Client: The target is a flavodoxin from Actinomycetes, possibly one domain of it; flavodoxins are small electron-transfer proteins that carry a flavin cofactor. The binder is a 69-residue minibinder.
Target sequence: MTILVTAGSKHGATAEMAQRIGSVIAGRGIEVDVRSPAAIDSVDGYNGFVIGSAVYAGHWTKDVMGFIDRFGSALGSRPVWLFSSGPIGDPPKPDEEPVDVAEITIETMARQHRVFAGCLDKAKLSFGERAIVTAFRAPYGDFRDWAAIEAWGGRRSPTR
Starting binder sequence: MSLAEKLRTLENAFREIDRSELPEDVKERLKAFLRKEVLEKGPTWAEVLGAIKAVIEVYRSGRFGSVPQ

This is the structural model for those sequences.
């Protein structure tokens, strides 16, 4: 029994969430494969899927959207769980669901979509991203709730 | 990059910002950011224009907390 965990991530914060989710699942005795969306060439060997993304301007990243385009309808009746990483601030401000999530949910027959607070690391931002942060007064920091991420991740099981 | 080149870059950048639909407070913060970055670091015009377009894109989305992570 193997669960695929994959996440679209630009600067690594969402990829770290995917790794942590994978580690919690593995700690419960379930085989897990954590891969970037671009590295996945087949979904046939998996019994369940955790698929997430960082959010930019309301959208999931291009690489995970490419994965959904290739494989989303082929996941069959296997369980699919979705997550997004985006809200920042202390406390993180609530945000609306990303624009893409309704269609992804329908296509993959996902059981749940969960939004988690993200991380905005000053050292990793491009010039354009620093412009955005400054223009809109977005707060820097790591706002991720690892206890919530781990609790959610630990409930992912292909037998349920 | 010479001071003259930096000032030309800023003149072009401020013209692009002023033509945009961005709110005035956003325009002012973006101009202040670009003034500092261009004078200190000398980014290319392509980098500056890309940053302006990125800010406009986020504004148009209505989802201001959306920065890639």
């Amino acid at each position: 029994m193997t669960i695929l965990v994959t996440a679209g991530s630009k600067h690594g914060a969402t990829a770290e969430m995917a790794q942590r989710i994978g580690s919690v699942i593995a700690g419960r005795g379930i085989e897990v494969d954590v891969r970037s969306p671009a590295a996945i060439d087949s979904v046939d060997g998996y019994n369940g899927f955790v698929i997430g993304s960082a959010v930019y301007a309301g959208h999931w990243t291009k690489d995970v959207m490419g994965f959904i385009d290739r494989f989303g309808s082929a996941l069959g009746s296997r369980p699919v769980w979705l997550f997004s990483s985006g809200p920042i601030g202390d406390p993180p401000k609530p945000d609306e669901e990303p624009v893409d999530v309704a269609e992804i949910t329908i296509e993959t027959m996902a059981r749940q979509h969960r939004v988690f607070a993200g991380c905005l690391d000053k050292a990793k931002l491009s010039f354009g991203e620093r412009a955005i942060v400054t223009a809109f007064r977005a707060p820097y920091g790591d706002f991720r709730d690892w206890a919530a991420i781990e609790a959610w991740g630990g409930r992912r099981s292909p037998t349920r | 990059m010479s001071l003259a080149e930096k000032l030309r870059t800023l003149e072009n950048a401020f013209r692009e910002i002023d033509r945009s639909e961005l709110p005035e407070d956003v325009k002012e913060r973006l101009k202040a950011f670009l003034r500092k970055e261009v004078l200190e670091k000398g980014p290319t015009w392509a980098e500056v224009l890309g940053a302006i377009k990125a800010v406009i894109e986020v504004y148009r989305s209505g989802r201001f907390g959306s920065v890639p992570q």
How does the starting design sit on the target?

Consultant: Structures and binding effects here are all computed; none is measured. Two binder helices lie against the target helix around F127, R130, A131, I132, T134, A135 and F136. From binder helix 2, F33 covers F127, R130, A131 and T134, L34 touches F127, E37 pairs with R130, and R29 hydrogen-bonds to the backbone of A135. Helix 3 adds V55, V58 and Y59 around I132 and F136. The C-terminal tail runs through target loops: R63 forms a salt bridge with E96, and Q69 hydrogen-bonds with several residues, including H11, G12 and A13. This is the first baseline.

Client: The first candidate carries V26Y and F33Y, both on helix 2. What happens?

Consultant: It is predicted to bind about as well as the baseline, which stays. Y26 keeps V26's contacts with A135 and F136. Y33 keeps all four of F33's neighbours and adds a hydrogen bond to the backbone of F127. The ring stays in place, so the extra hydroxyl probably changes little overall.

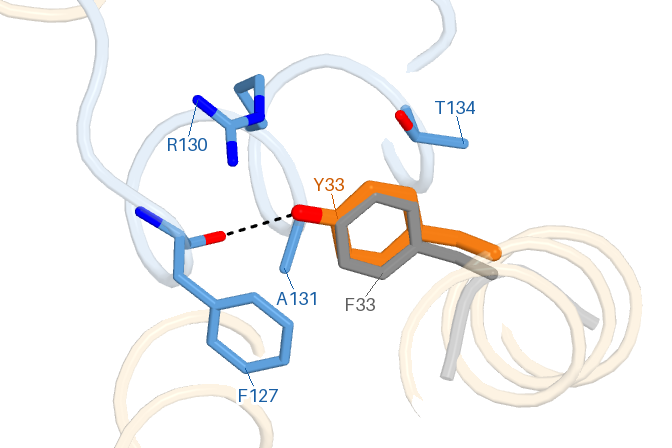
F33Y beside target residues F127, R130, A131 and T134, with the old side chain gray, the new one orange and the target blue. Here and below, any dashes link polar atoms that lie close in one sampled model; the text follows the consensus of the predictions, so the two can differ.

Client: Next, F33M with L34K, neighbours on helix 2.

Consultant: This candidate is a far poorer predicted binder, so the baseline is unchanged. M33 still touches R130, A131 and T134 but loses F127. L34 rests on F127, whereas K34 makes only marginal contact there. The E37–R130 salt bridge also disappears. A likely reason is that a charged lysine is a poor substitute for a greasy side chain against F127, though the pair can't be separated.

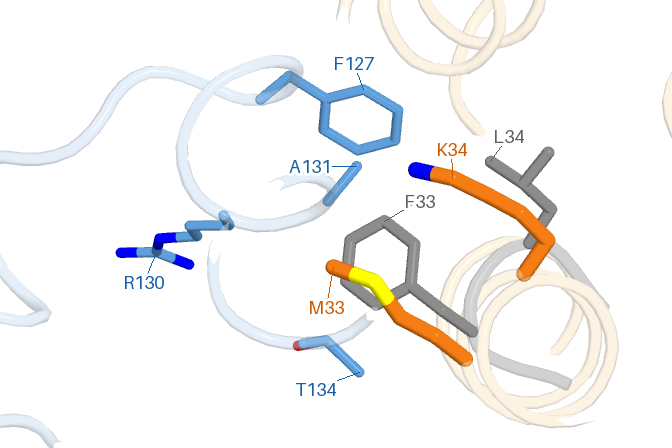
F33M and L34K near target residues F127, R130, A131 and T134.

Client: What about G65V and Q69E, both in the tail?

Consultant: By the model, the pair is less likely to bind, and the baseline holds. G65 has only marginal contacts with G86 and I88, and V65 has no lasting ones. Q69 starts with hydrogen bonds to S9, H11, G12, A13, S85, G86 and C119; E69 keeps only packing against H11. R63 also loses its salt bridge with E96. Losing so many polar contacts plausibly accounts for the drop, but G65V may contribute.

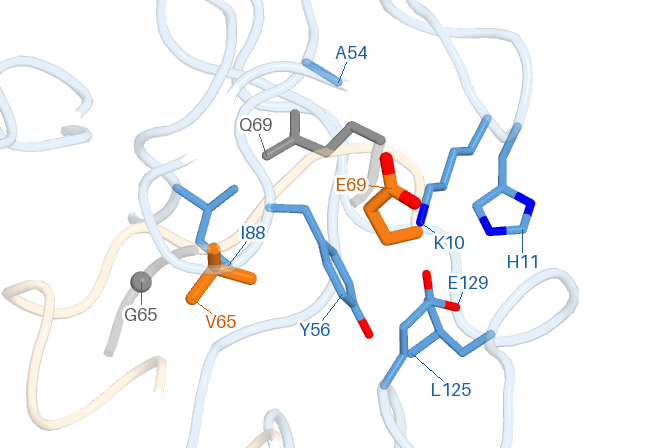
G65V and Q69E in the tail, with target residues K10, H11, A54, Y56, I88, L125 and E129.

Client: The next candidate combines F33L with E47K, the latter on helix 3.

Consultant: No real change in predicted binding, so the baseline stays. L33 gives up F127 and R130 but still packs against A131 and T134. Residue 47 only grazes F127, as glutamate or as lysine. Leucine is still greasy, which may be enough here.

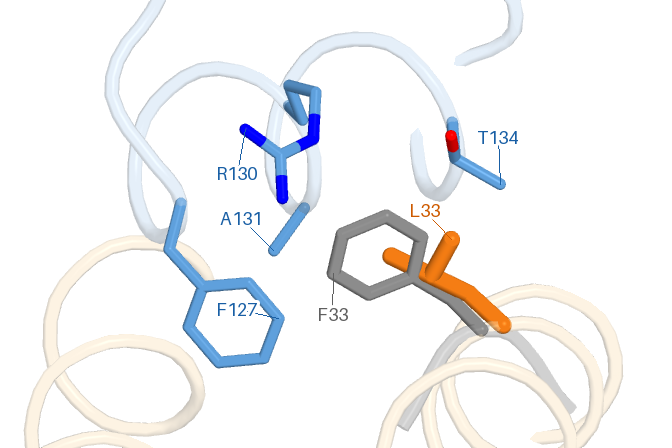
F33L beside target residues F127, R130, A131 and T134.

Client: Now L30I on helix 2 and R63N in the tail.

Consultant: The model rates this candidate level with the baseline, which is kept. I30 settles on A131, where L30 has only slight contact. N63 keeps G58 but loses A57, the salt bridge with E96 and the hydrogen bonds to the backbone of E96 and E97. Meanwhile, S66 gains a hydrogen bond to the backbone of A57. These gains may offset the losses.

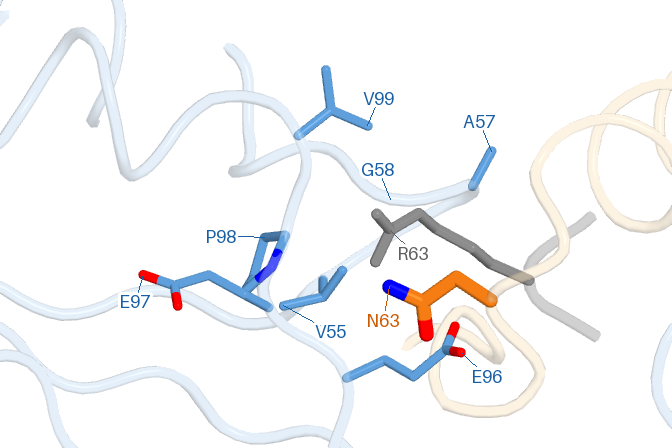
R63N near target residues V55, A57, G58, E96, E97, P98 and V99.

Client: And L34W with S66E?

Consultant: Predicted binding is again about equal, and the baseline carries on. W34 packs on F127 just as L34 does. In the tail, S66 touches V55 and Y56; E66 touches V55, G86 and P94 and hydrogen-bonds to the backbone of G58. Elsewhere, R29 loses A135, F33 loses F127 and A54 loses I132. Gains in the tail and losses on the helices perhaps cancel.

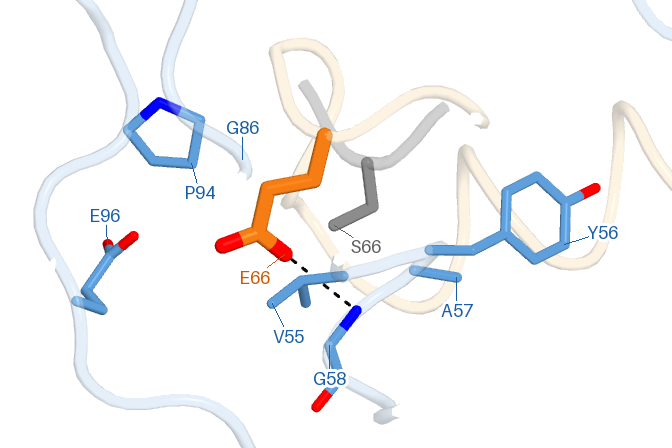
S66E among target residues V55, Y56, A57, G58, G86, P94 and E96.

Client: Back on helix 2, the candidate is R29D with F33T.

Consultant: It is predicted to impair binding badly, and the baseline remains. D29 gains a salt bridge with R137, where R29 has a like charge nearby, but loses R29's hydrogen bond to the backbone of A135. T33 keeps only T134 of F33's four neighbours. The small, partly polar threonine probably leaves the greasy patch poorly covered, though R29D could share the blame.

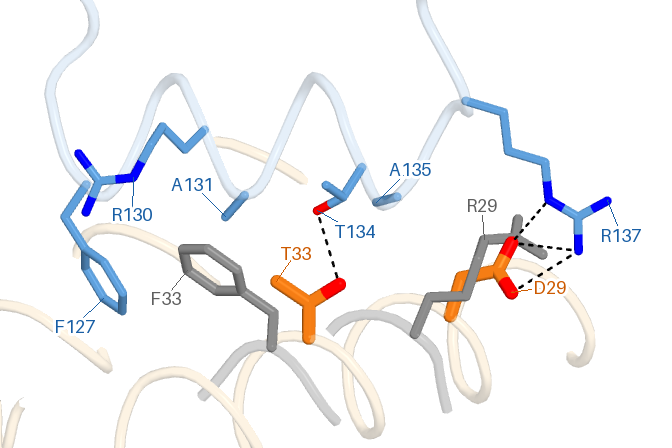
R29D and F33T near target residues F127, R130, A131, T134, A135 and R137.

Client: Two larger side chains next: L30F and A54I.

Consultant: This is a poorer predicted binder, and the baseline isn't replaced. Both swaps add contact: F30 packs on A131 and A135, and I54 reaches Y56 as well as I132. Yet V55 loses A135 and S61 loses A57. The added bulk may disturb neighbouring contacts; which swap matters more is unknown.

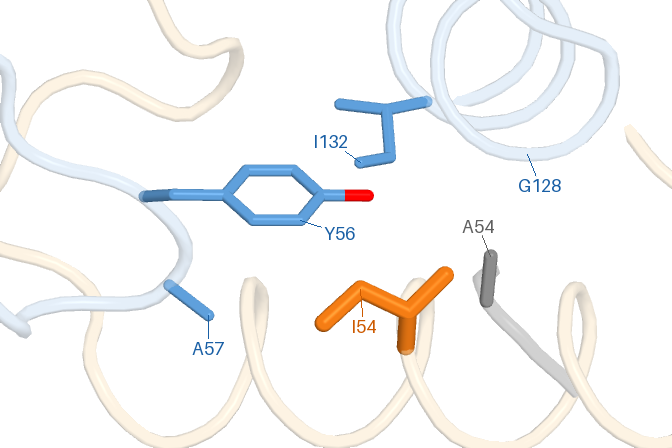
A54I beside target residues Y56, A57, G128 and I132.

Client: Then P43Y, in the loop between the helices, with G65W in the tail.

Consultant: The pair is a better predicted binder and becomes the new baseline. P43 only packs on F127; Y43 does that and hydrogen-bonds to R130. G65 has slight contacts, while W65 packs on I88, K93, F136, A138 and P139 and hydrogen-bonds to the backbone of F136. S66 also gains a hydrogen bond to the backbone of A57, though Q69 loses S85. Two aromatic side chains that can also hydrogen-bond probably suit these mixed surfaces, but their shares are unresolved.

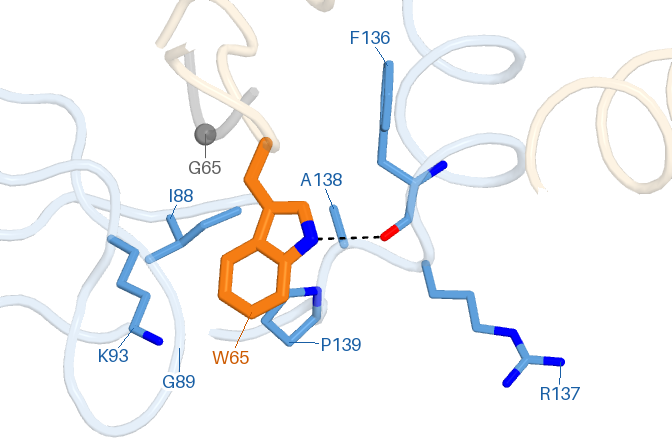
G65W near target residues I88, G89, K93, F136, R137, A138 and P139.

Client: On that new baseline, what do Y59Q and F64L do?

Consultant: They make binding less likely, by the model, so the P43Y and G65W design remains the baseline. Q59 still touches F136, as Y59 does. F64 packs on F136, but L64 turns up against E96 instead. V58 loses Y56, and S66 loses its hydrogen bond to A57. Giving up aromatic contact at F136 is a plausible cause, with the two swaps inseparable.

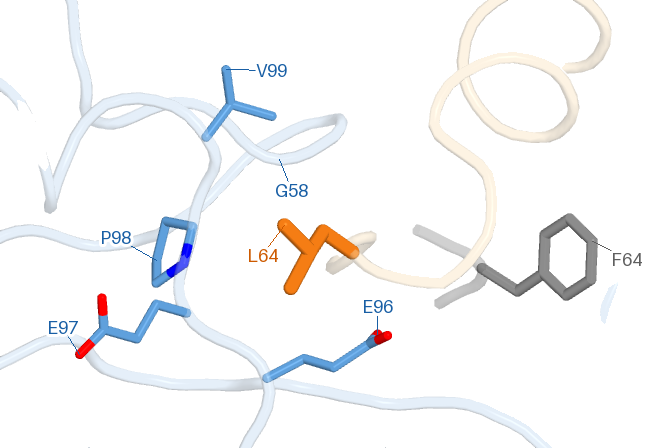
F64L near target residues G58, E96, E97, P98 and V99, with the old binder laid onto the new pose.

Client: The next candidate has V58L on helix 3 and S66P in the tail.

Consultant: It is predicted to improve binding, and it takes over as the baseline. V58 packs on Y56, I132 and F136; L58 packs on A57 and F136. P66 gives up S66's hydrogen bond to the backbone of A57 and has only light contacts with Y56, I88, I132 and A138. Nearby, R63 gains A57 and V99, and W65 gains Y56, while S61 loses A57. With contacts both won and lost, the improvement isn't clearly explained.

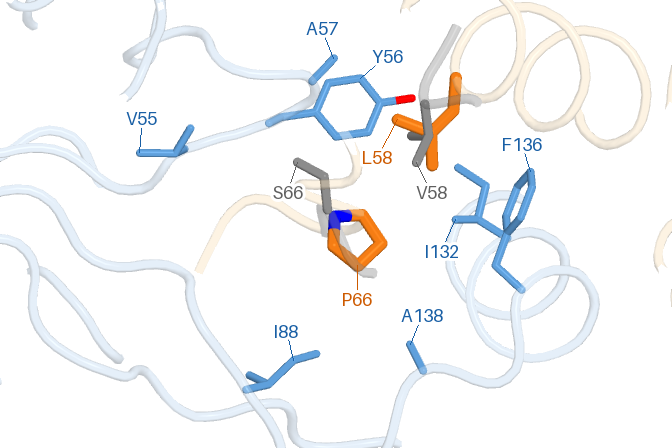
V58L and S66P among target residues V55, Y56, A57, I88, I132, F136 and A138.

Client: Against this baseline, how do L30I and R63A fare?

Consultant: The combination is a poorer predicted binder, and the baseline stands. I30, like L30, touches the target only lightly. R63 hydrogen-bonds to H59 and the backbone of A57 and packs on A57, G58 and V99; A63 merely brushes A57 and G58. W65 also loses E96. Alanine is too short and nonpolar to replace arginine's contacts, which probably matters.

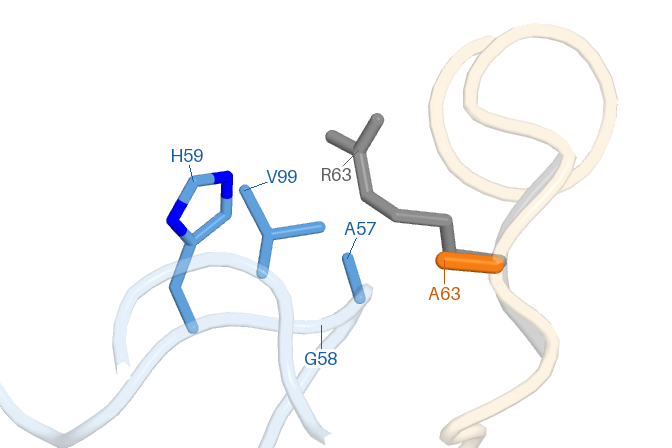
R63A beside target residues A57, G58, H59 and V99.

Client: Now L30Y with F33N.

Consultant: Predicted binding is far poorer, leaving the baseline as it was. Y30 packs on A131 and A135, more firmly than L30. N33, however, keeps only T134 and loses F127, R130 and A131. V26 also loses F136, and R29 loses A135. A polar asparagine probably suits this greasy patch badly, though L30Y isn't cleared.

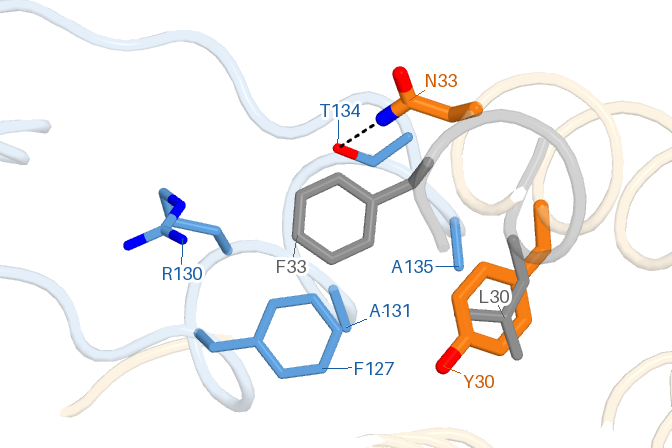
L30Y and F33N near target residues F127, R130, A131, T134 and A135.

Client: The same two positions again, as L30K and F33Q?

Consultant: By the model, this candidate is far less likely to bind, so the baseline is retained. The predicted placement is too uncertain for its contacts to be read. What is known is that two greasy residues facing A131 and its neighbours become one charged and one polar, an unfavourable trade in general.

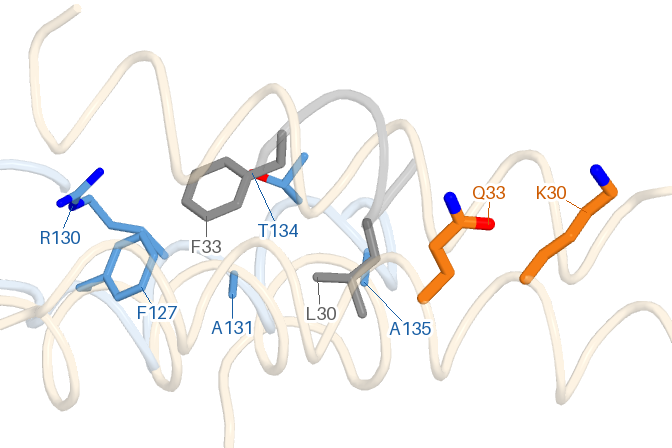
L30K and F33Q, laid onto the earlier design's pose, near target residues F127, R130, A131, T134 and A135.

Client: Next, A54K on helix 3 and R63E in the tail.

Consultant: This pair is predicted to impair binding, and the baseline is kept. K54 holds I132 and adds G128. E63 keeps R63's packing on A57, G58 and V99 but loses the hydrogen bonds to H59 and the backbone of A57, and now sits near E96. W65 loses E96 too. Repulsion between two negative charges is a likely contributor.

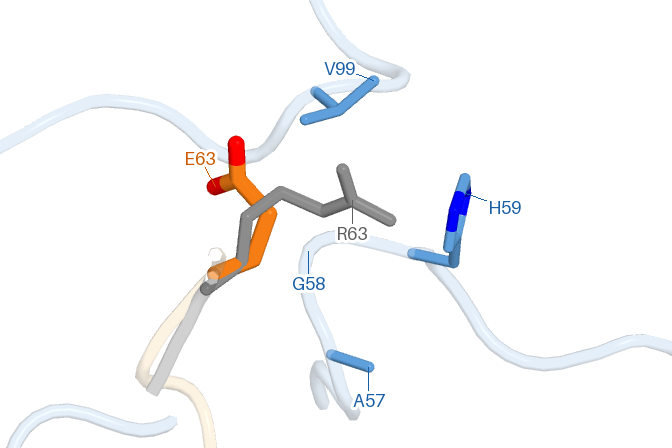
R63E beside target residues A57, G58, H59 and V99.

Client: What do L34Y and E47F do around F127?

Consultant: Together they give a poorer predicted binder, and the baseline doesn't move. Y34 keeps F127 and adds A131, and F47 packs on F127 as E47 does. The one listed loss is V55's contact with A135. These contacts don't explain the result.

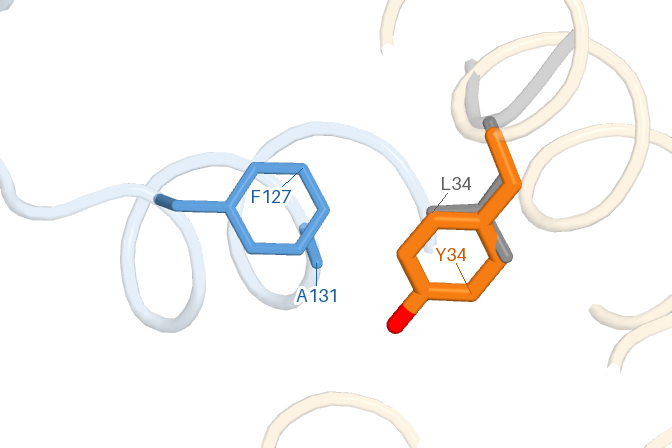
L34Y beside target residues F127 and A131.

Client: And F33V with P66V?

Consultant: It comes out roughly even in predicted binding, so the baseline stays. V33 keeps A131 and T134 but loses F127 and R130. V66 packs on I132, where P66 has only light contact; L58 gains Y56 and W65 gains V115. Those additions may make up for the smaller side chain at 33.

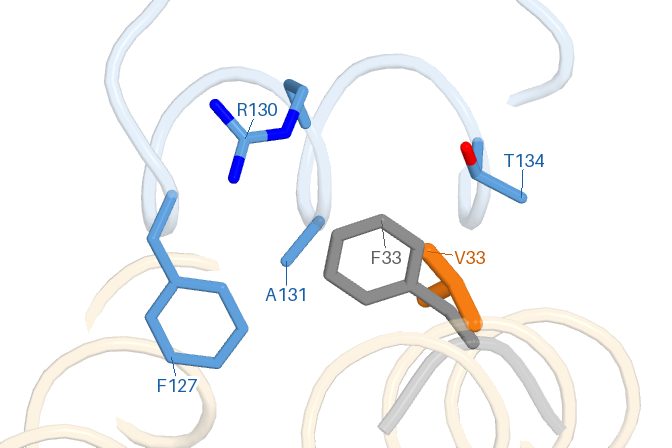
F33V near target residues F127, R130, A131 and T134.

Client: Which design is the overall best?

Consultant: The baseline carrying P43Y, G65W, V58L and S66P, a far better predicted binder than the start. In its modelled complex, W65 spans target residues from V55 to G58 and from P94 to P98, with a hydrogen bond to E96.
Final binder sequence: MSLAEKLRTLENAFREIDRSELPEDVKERLKAFLRKEVLEKGYTWAEVLGAIKAVIELYRSGRFWPVPQ

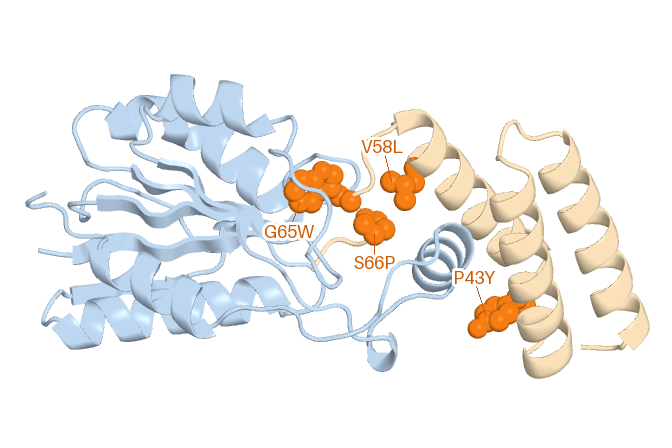
The whole final complex, with the target pale blue, the binder pale orange, and the side chains that differ from the start shown as orange spheres.

Client: What does this target want from a binder?

Consultant: The predictions favor a greasy helical face against F127, A131, T134 and F136, framed by a well-anchored tail. Position 33 is the clearest case: phenylalanine, tyrosine, leucine and valine all appear in candidates that hold level, while threonine, asparagine and glutamine appear only in far poorer ones. Methionine does too, but alongside L34K, so it remains unsettled. Every one of these swaps has a partner, which limits certainty.

At 34, a greasy residue facing F127 looks sensible and lysine risky; tryptophan holds level, while tyrosine comes in a poorer pair. At 30, leucine is a safe choice: isoleucine gives mixed results, and phenylalanine, tyrosine and lysine all come in poorer candidates. Small alanine at 54 is likewise favored over isoleucine or lysine, again only in pairs.

In the loops, the predictions favor tyrosine at 43, near F127 and R130, and tryptophan at 65, tested together. Arginine at 63 is worth keeping near H59 and E96: alanine and glutamate both accompany poorer predictions, although asparagine holds level in the starting background. Glutamine at 69 looks valuable for its many hydrogen bonds, and aromatics at 59 and 64 for F136. Leucine at 58 and proline at 66 are favored as a pair, without a clear reason from contacts.

What to avoid, then, is polar or charged side chains against the greasy helix, negative charge near E96, and the assumption that more contact means better binding: several candidates gain contacts and are still predicted to be poorer.